Student: The target is an IclR-ED domain-containing protein from Nocardioidaceae: MHSPVGRRLPAYSTALGRAILAEHPADVREALVPDAIDPITTHTVTERDAVLAIIDKAADLGYAAESDESCIGVRCFGVALPFARPAIDGLSVAVPMSRLDGAREDFIIETLLSVKARLSMEFAHSVR

The starting nanobody, numbered sequentially, is: QVQLVETGGGLVQPGGSLRLSCTASGFNFSSAVMTWYRQAPGKQRELVAVISSLIGEINYTDSVRGRFTISRDNTKNMVYLQMNSLKPEDTAVYYCNVFSGSSWGQGTQVTVSS

Here is the predicted structure of the unmutated complex.
């Protein structure tokens, strides 16, 4: 599945990219997040340490989420897929925030994590 | 904070059965993807079984499919692993967790030996 935009965006500023980066060692993440971050929207997080903290949280949760940072009015969710180590592929969902509530968000997140878990069992390289 | 307490392990002969239990707290259990892992001596921890809540998916690694059954009770925040037809290669410390979680309990030892 293609990203909803179909264009090149910095990995560190997208839910999908952050989820993939979260599967890499911390020193790799720090090397790939620049000091100067160009905003995509007026809501893009541009403080380097804040972006690194978001990626750290994504590593703990197994998914990443962002609102308004890549597209105003859109909330995105992403997970890394276990086809390679370290991860290079992911799966994302973008939803207009007007169509999103807590129950729908929970369902999306659980679905993404369930897909990741099922594939991780099939490829036997998910847990470190 | 996430807390996981595994119980129900023990020593059993090949072909025997055990039922593992896990009490979980510190997160929204009813919408979590819950897992059982195991770690044999000198090996990496591996996924054994997974169970979702909202979408109703259950899956197993090939080596346990048909012998193990994962289940959950969302009212008690508990996950179970019914282990039948146990084999020596099932010997491991068993852990439950939320999928991709970084906090671990002490686990429960399962030893299958004649």
């Amino acid at each position: 599945m293609h990203s909803p935009v179909g264009r090149r965006l910095p990995a560190y500023s997208t839910a999908l990219g952050r989820a993939i980066l979260a599967e890499h060692p911390a020193d790799v993440r720090e090397a790939l997040v620049p000091d100067a971050i160009d905003p995509i929207t007026t809501h893009t997080v541009t403080e380097r340490d804040a972006v690194l903290a978001i990626i750290d949280k994504a590593a703990d949760l197994g998914y990443a989420a962002e609102s308004d940072e890549s597209c105003i009015g859109v909330r995105c969710f992403g997970v890394a897929l276990p086809f390679a180590r370290p991860a290079i592929d992911g799966l994302s969902v973008a939803v207009p925030m007007s169509r999103l509530d807590g129950a729908r968000e929970d369902f999306i997140i659980e679905t993404l994590l369930s897909v990741k878990a099922r594939l991780s069992m099939e490829f036997a390289h998910s847990v470190r | 904070q996430v807390q996981l307490v595994e119980t129900g392990g023990g020593l059993v002969q090949p072909g025997g059965s055990l039922r593992l239990s896990c009490t979980a707290s510190g997160f929204n259990f009813s919408s979590a993807v819950m897992t059982w892992y195991r770690q044999a001596p000198g090996k990496q921890r591996e996924l054994v079984a997974v169970i979702s809540s909202l979408i109703g998916e259950i899956n197993y690694t090939d080596s346990v499919r048909g012998r193990f059954t994962i289940s959950r009770d969302n009212t008690k925040n508990m996950v179970y692993l019914q282990m039948n037809s146990l084999k020596p290669e099932d010997t491991a410390v068993y852990y439950c967790n939320v999928f991709s979680g970084s906090s671990w309990g002490q686990g429960t030892q399962v030893t299958v030996s004649s």

Tutor: Every structure and binding change here comes from a computational model assessing predicted interfaces, with nothing measured.

Student: What does the first step, N28F with S31Y in the binder's CDR1, do?

Tutor: The pair is predicted to bind more weakly. N28 has no consistent contact, and S31 only grazes the target's D106 and E110. Aromatic rings may be too bulky beside that acidic patch, but the variant's placement is uncertain and neither edit is isolated.

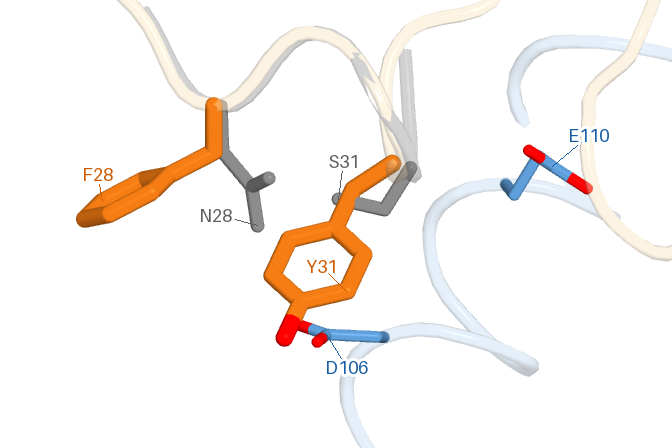
N28F and S31Y are overlaid on the earlier pose near D106 and E110, with old side chains gray, new ones orange and target residues blue. Dashes in these pictures mark polar contacts in a single prediction; some don't hold up in repeat predictions, and the text doesn't count them.

Student: And S31N alone?

Tutor: Computed binding goes down. Asparagine could in principle hydrogen bond to the nearby acids, yet no reliable arrangement emerges. Perhaps serine's small size matters here.

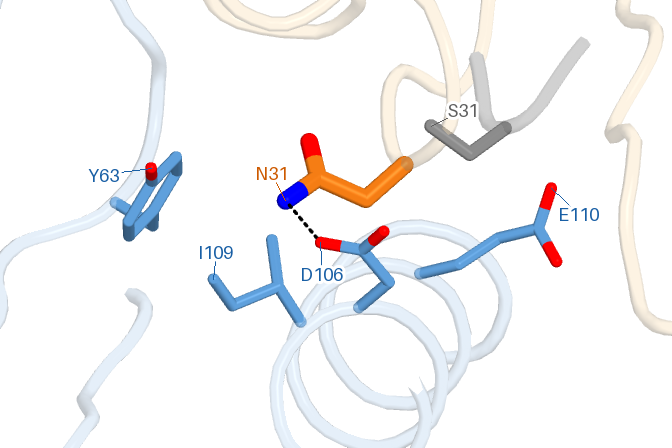
S31N is shown with the target's Y63, D106, I109 and E110.

Student: How about N28T with S52I?

Tutor: Predicted binding is much weaker. S52, in CDR2, rests against the target's E110, and a branched, greasy isoleucine might crowd that glutamate. With an uncertain pose and position 28 changing too, that remains a guess.

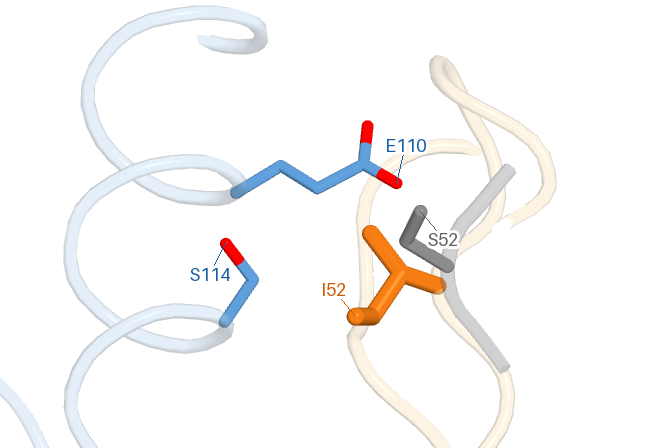
S52I is shown with the target's E110 and S114.

Student: What about S52R with E57Q?

Tutor: The modelled interaction gets far weaker, with no trustworthy pose. Arginine complements the target's E110 in charge but may not fit where serine sits. E57Q also removes a negative charge lying near the target's R118, so either edit could be responsible.

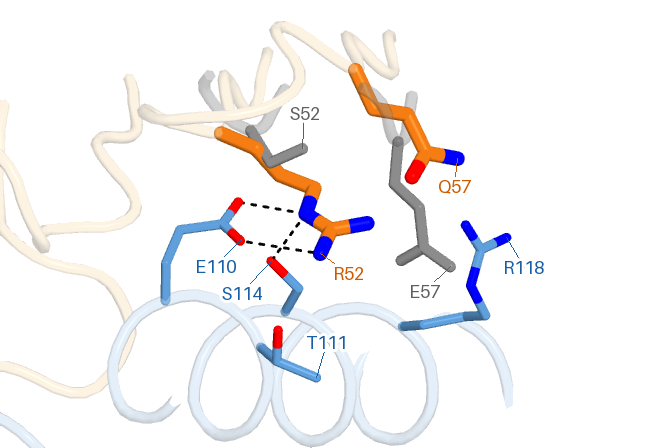
S52R and E57Q are shown with the target's E110, T111, S114 and R118.

Student: What happens with S31R and F99Y?

Tutor: Together they are expected to hurt. F99, in CDR3, lies against the target's K116 and A117, and tyrosine adds a hydroxyl to its ring, while arginine greatly enlarges position 31. The complex is too uncertain to show which matters.

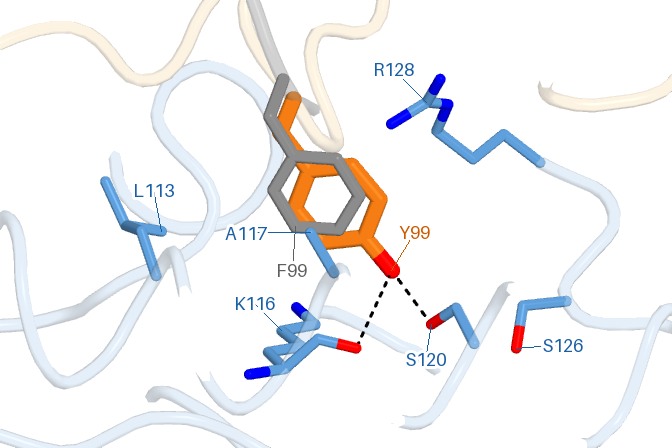
F99Y is shown with the target's L113, K116, A117, S120, S126 and R128.

Student: And S102A, in CDR3?

Tutor: It is predicted to bind more weakly. S102 only brushes the target's D60, and the variant has no dependable placement. The lost hydroxyl may matter, though so faint a contact explains little.

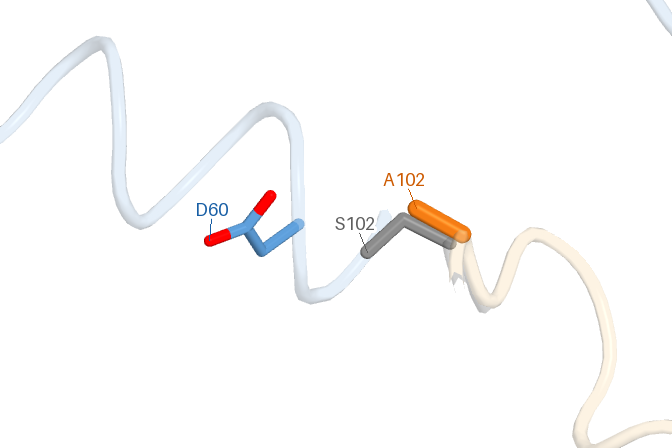
S102A is overlaid on the earlier pose beside the target's D60.

Student: What does L54M do in CDR2?

Tutor: Computed binding falls. L54 nestles against the target's D106 and E110, and its backbone hydrogen bonds to E110. Flexible methionine may support the loop less well, though its pose is unresolved. The starting design is still the running best.

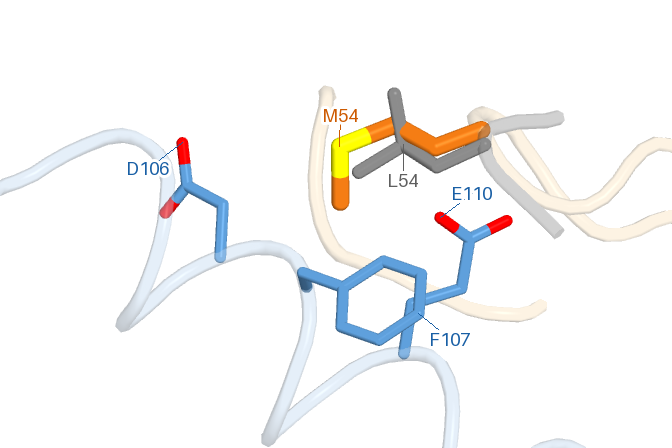
L54M is shown with the target's D106, F107 and E110.

Student: How does V50F fare, also in CDR2?

Tutor: Predicted binding is stronger. Valine touches the target's A117 and M121, and phenylalanine keeps both while reaching R118. The broad ring probably covers this stretch of helix more fully. V50F joins the running best.

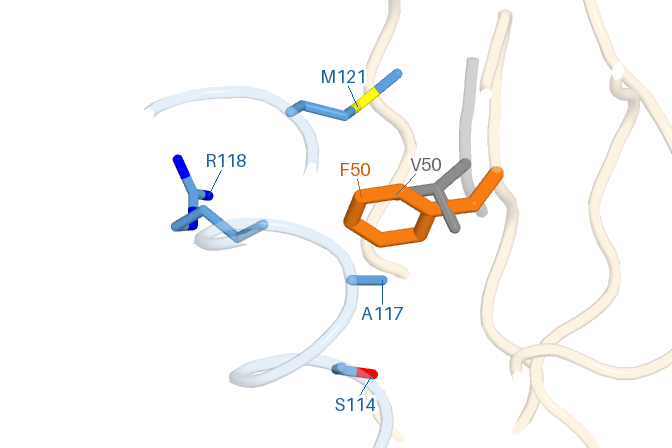
V50F is shown with the target's S114, A117, R118 and M121.

Student: What if that design takes S52G?

Tutor: The modelled interaction gets weaker. Glycine scarcely reaches the target's E110, and the binder's L54 stops pressing against it too. A new backbone hydrogen bond from G56 to E110 apparently fails to compensate, so serine stays.

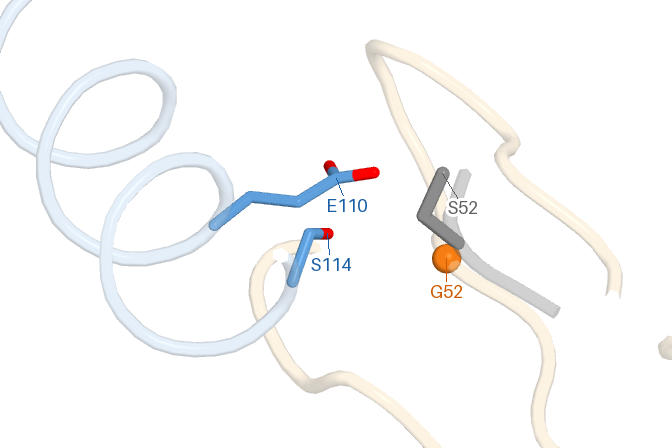
S52G is shown with the target's E110 and S114.

Student: And F99N?

Tutor: Computed binding goes up. In place of a ring lying on the target's K116 and A117, asparagine hydrogen bonds to the backbone of L61 and touches L113, while its own backbone bonds to K116. Elsewhere, the binder's V2 backbone bonds to the target's D60, and N28 and S30 bond to D106. A compact polar residue seems to let the nanobody settle differently. The running best now carries V50F and F99N.

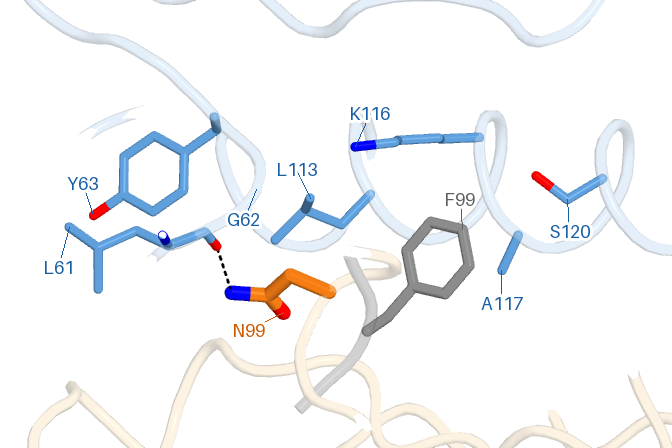
F99N is shown with the target's L61, G62, Y63, L113, K116, A117 and S120.

Student: What comes of S53T in CDR2?

Tutor: Predicted binding is about the same. Either residue bonds to the target's E110 through its backbone, which may explain the tolerance. The binder's S30 loses its bond to D106 and S100 its contact with K116, at no clear cost. The edit is not kept.

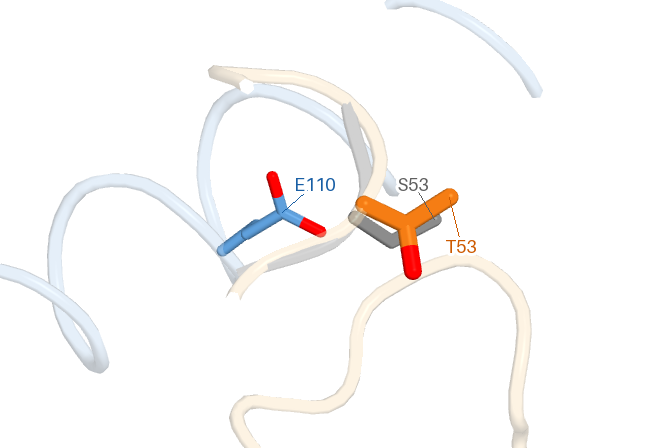
S53T is shown with the target's E110.

Student: What about S52G together with S100F?

Tutor: This design is predicted to bind more tightly. In CDR3, S100 touches the target's K116, whereas F100 covers A117 as well. G52 again makes little contact with E110, but the binder's G56 bonds to that glutamate and E57 meets R118. Meanwhile, V33 loses contact with the target's S114, L54 its packing against E110, and N99 its backbone bond to K116.

Since S52G alone is expected to hurt in an earlier design, F100 is a plausible source of the gain, but it is never tested alone. Both edits enter the running best.

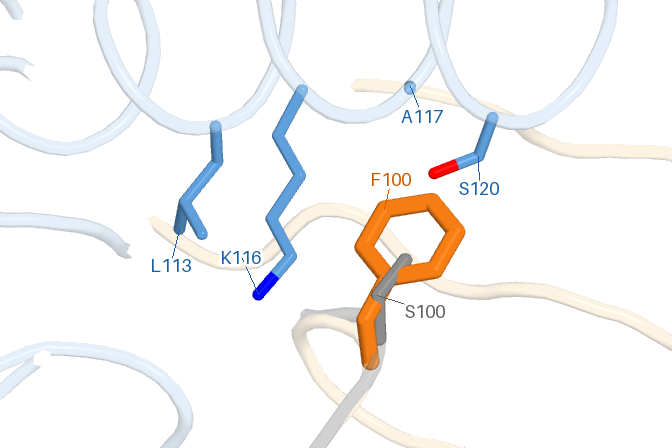
S100F is shown with the target's L113, K116, A117 and S120.

Student: How do F50M and N99W fare?

Tutor: Computed binding drops sharply. Methionine touches the target's S114 and A117 but gives up R118 and M121. Tryptophan lies against L61, Y63, I109 and L113, yet lacks asparagine's bond to the L61 backbone. The bonds from the binder's V2, N28 and S30 also vanish, although L54 reaches the target's F107. The new hydrophobic contacts seem a poor exchange, but the loss cannot be assigned to either edit. Neither is kept.

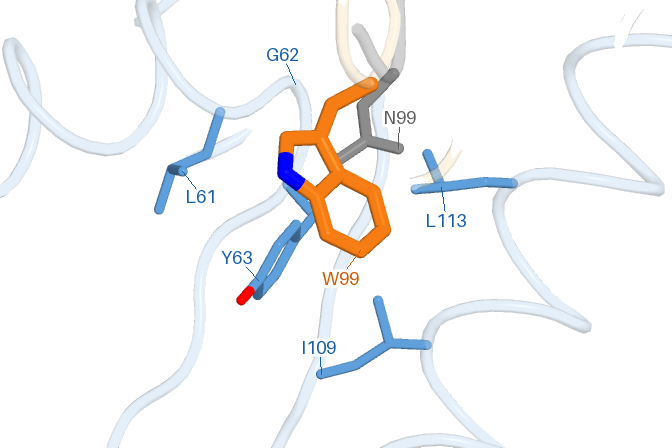
N99W is shown with the target's L61, G62, Y63, I109 and L113.

Student: And N59D, in CDR2?

Tutor: The modelled interaction hardly changes. Both side chains just skim the target's M121, so the added charge probably has little to engage. N59 stays.

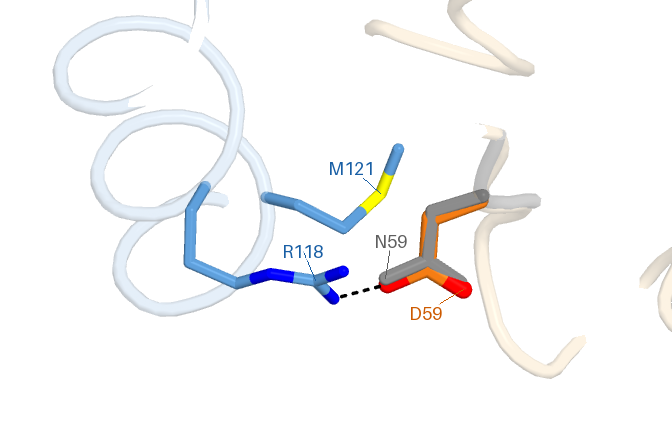
N59D is shown with the target's R118 and M121.

Student: What does S53N do?

Tutor: Computed binding holds roughly level. The backbone bond to the target's E110 persists, and the binder's L54 gains a contact with F107. As with threonine, the backbone seems to do the work here. The running best keeps serine.

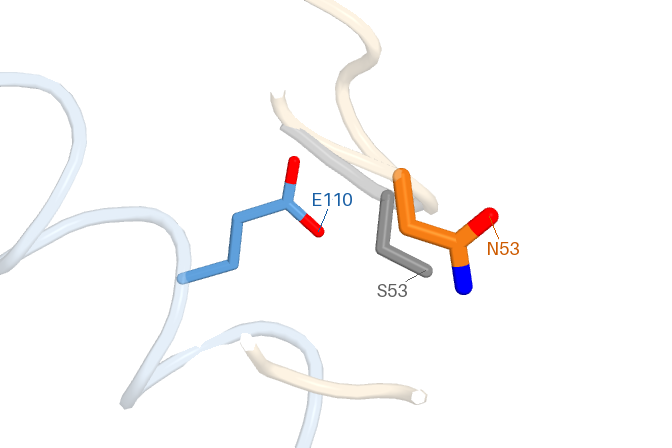
S53N is shown with the target's E110.

Student: What about F50V with N99F?

Tutor: Predicted binding is far weaker, and the pose becomes uncertain. Restoring these starting residues removes the ring spanning the target's A117, R118 and M121, along with the amide that bonds to L61. That agrees with the predicted gains from V50F and F99N separately, and suggests F100 and G52 cannot stand in for them.

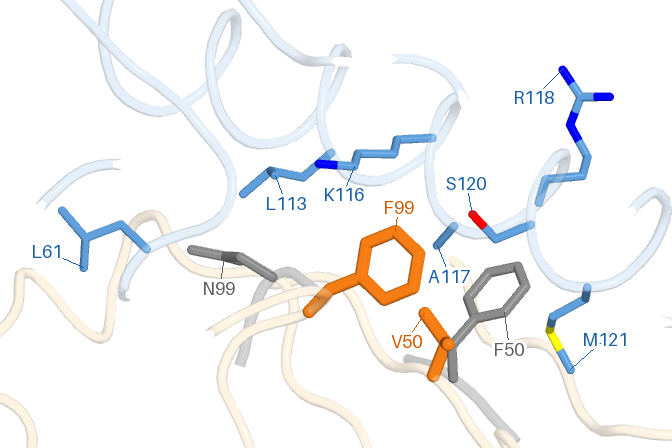
F50V and N99F are shown with the target's L61, L113, K116, A117, R118, S120 and M121.

Student: And L54W with I55K, both in CDR2?

Tutor: They are expected to hurt badly. Tryptophan leaves the target's D106 for F107 and E110. I55 fits against F107, E110 and T111, whereas lysine holds no lasting contact. The backbone bonds to E110 from binder positions 54, 55 and 56 all disappear, while F100 newly touches the target's S120. The pair probably disturbs the loop's hold on that glutamate, so neither edit is kept.

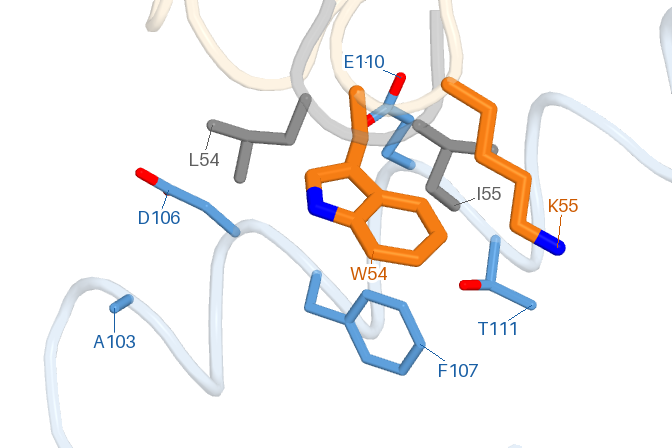
L54W and I55K are shown with the target's A103, D106, F107, E110 and T111.

Student: Which design comes out best overall?

Tutor: The one carrying V50F, S52G, F99N and S100F. It is predicted to bind far more tightly than the start, with a confidently modelled interface. Its sequence is: QVQLVETGGGLVQPGGSLRLSCTASGFNFSSAVMTWYRQAPGKQRELVAFIGSLIGEINYTDSVRGRFTISRDNTKNMVYLQMNSLKPEDTAVYYCNVNFGSSWGQGTQVTVSS

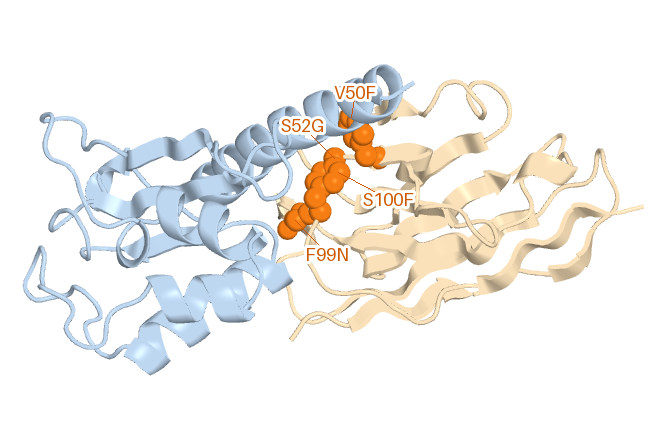
The final complex is shown with the target pale blue, the binder pale orange and the side chains that differ from the start as orange spheres.

Student: So what does this target want from a binder?

Tutor: The predictions favor a CDR2 loop whose backbone, at positions 53 to 56, hydrogen bonds to the target's E110, with L54 against D106 and I55 against F107 and T111. Further along that helix, they favor an aromatic ring at binder position 50 over A117, R118 and M121, and probably another at 100 over K116 and A117. The binder's E57 forms a salt bridge with R118.

Polar contacts complete the modelled interface. A compact amide at binder position 99 bonds to the target's L61 backbone, N28 and S30 bond to D106, S102 bonds to A59, and V2 and S103 bond to D60. Positions 53 and 59 tolerate the modest polar swaps tried.

The predictions argue against aromatics at 99, replacing L54 or losing the hydroxyl at 102. They also discourage larger side chains at 31 and 52, though that evidence comes mostly from paired edits with uncertain poses. Glycine at 52 is favored only in the design that also has N99 and F100.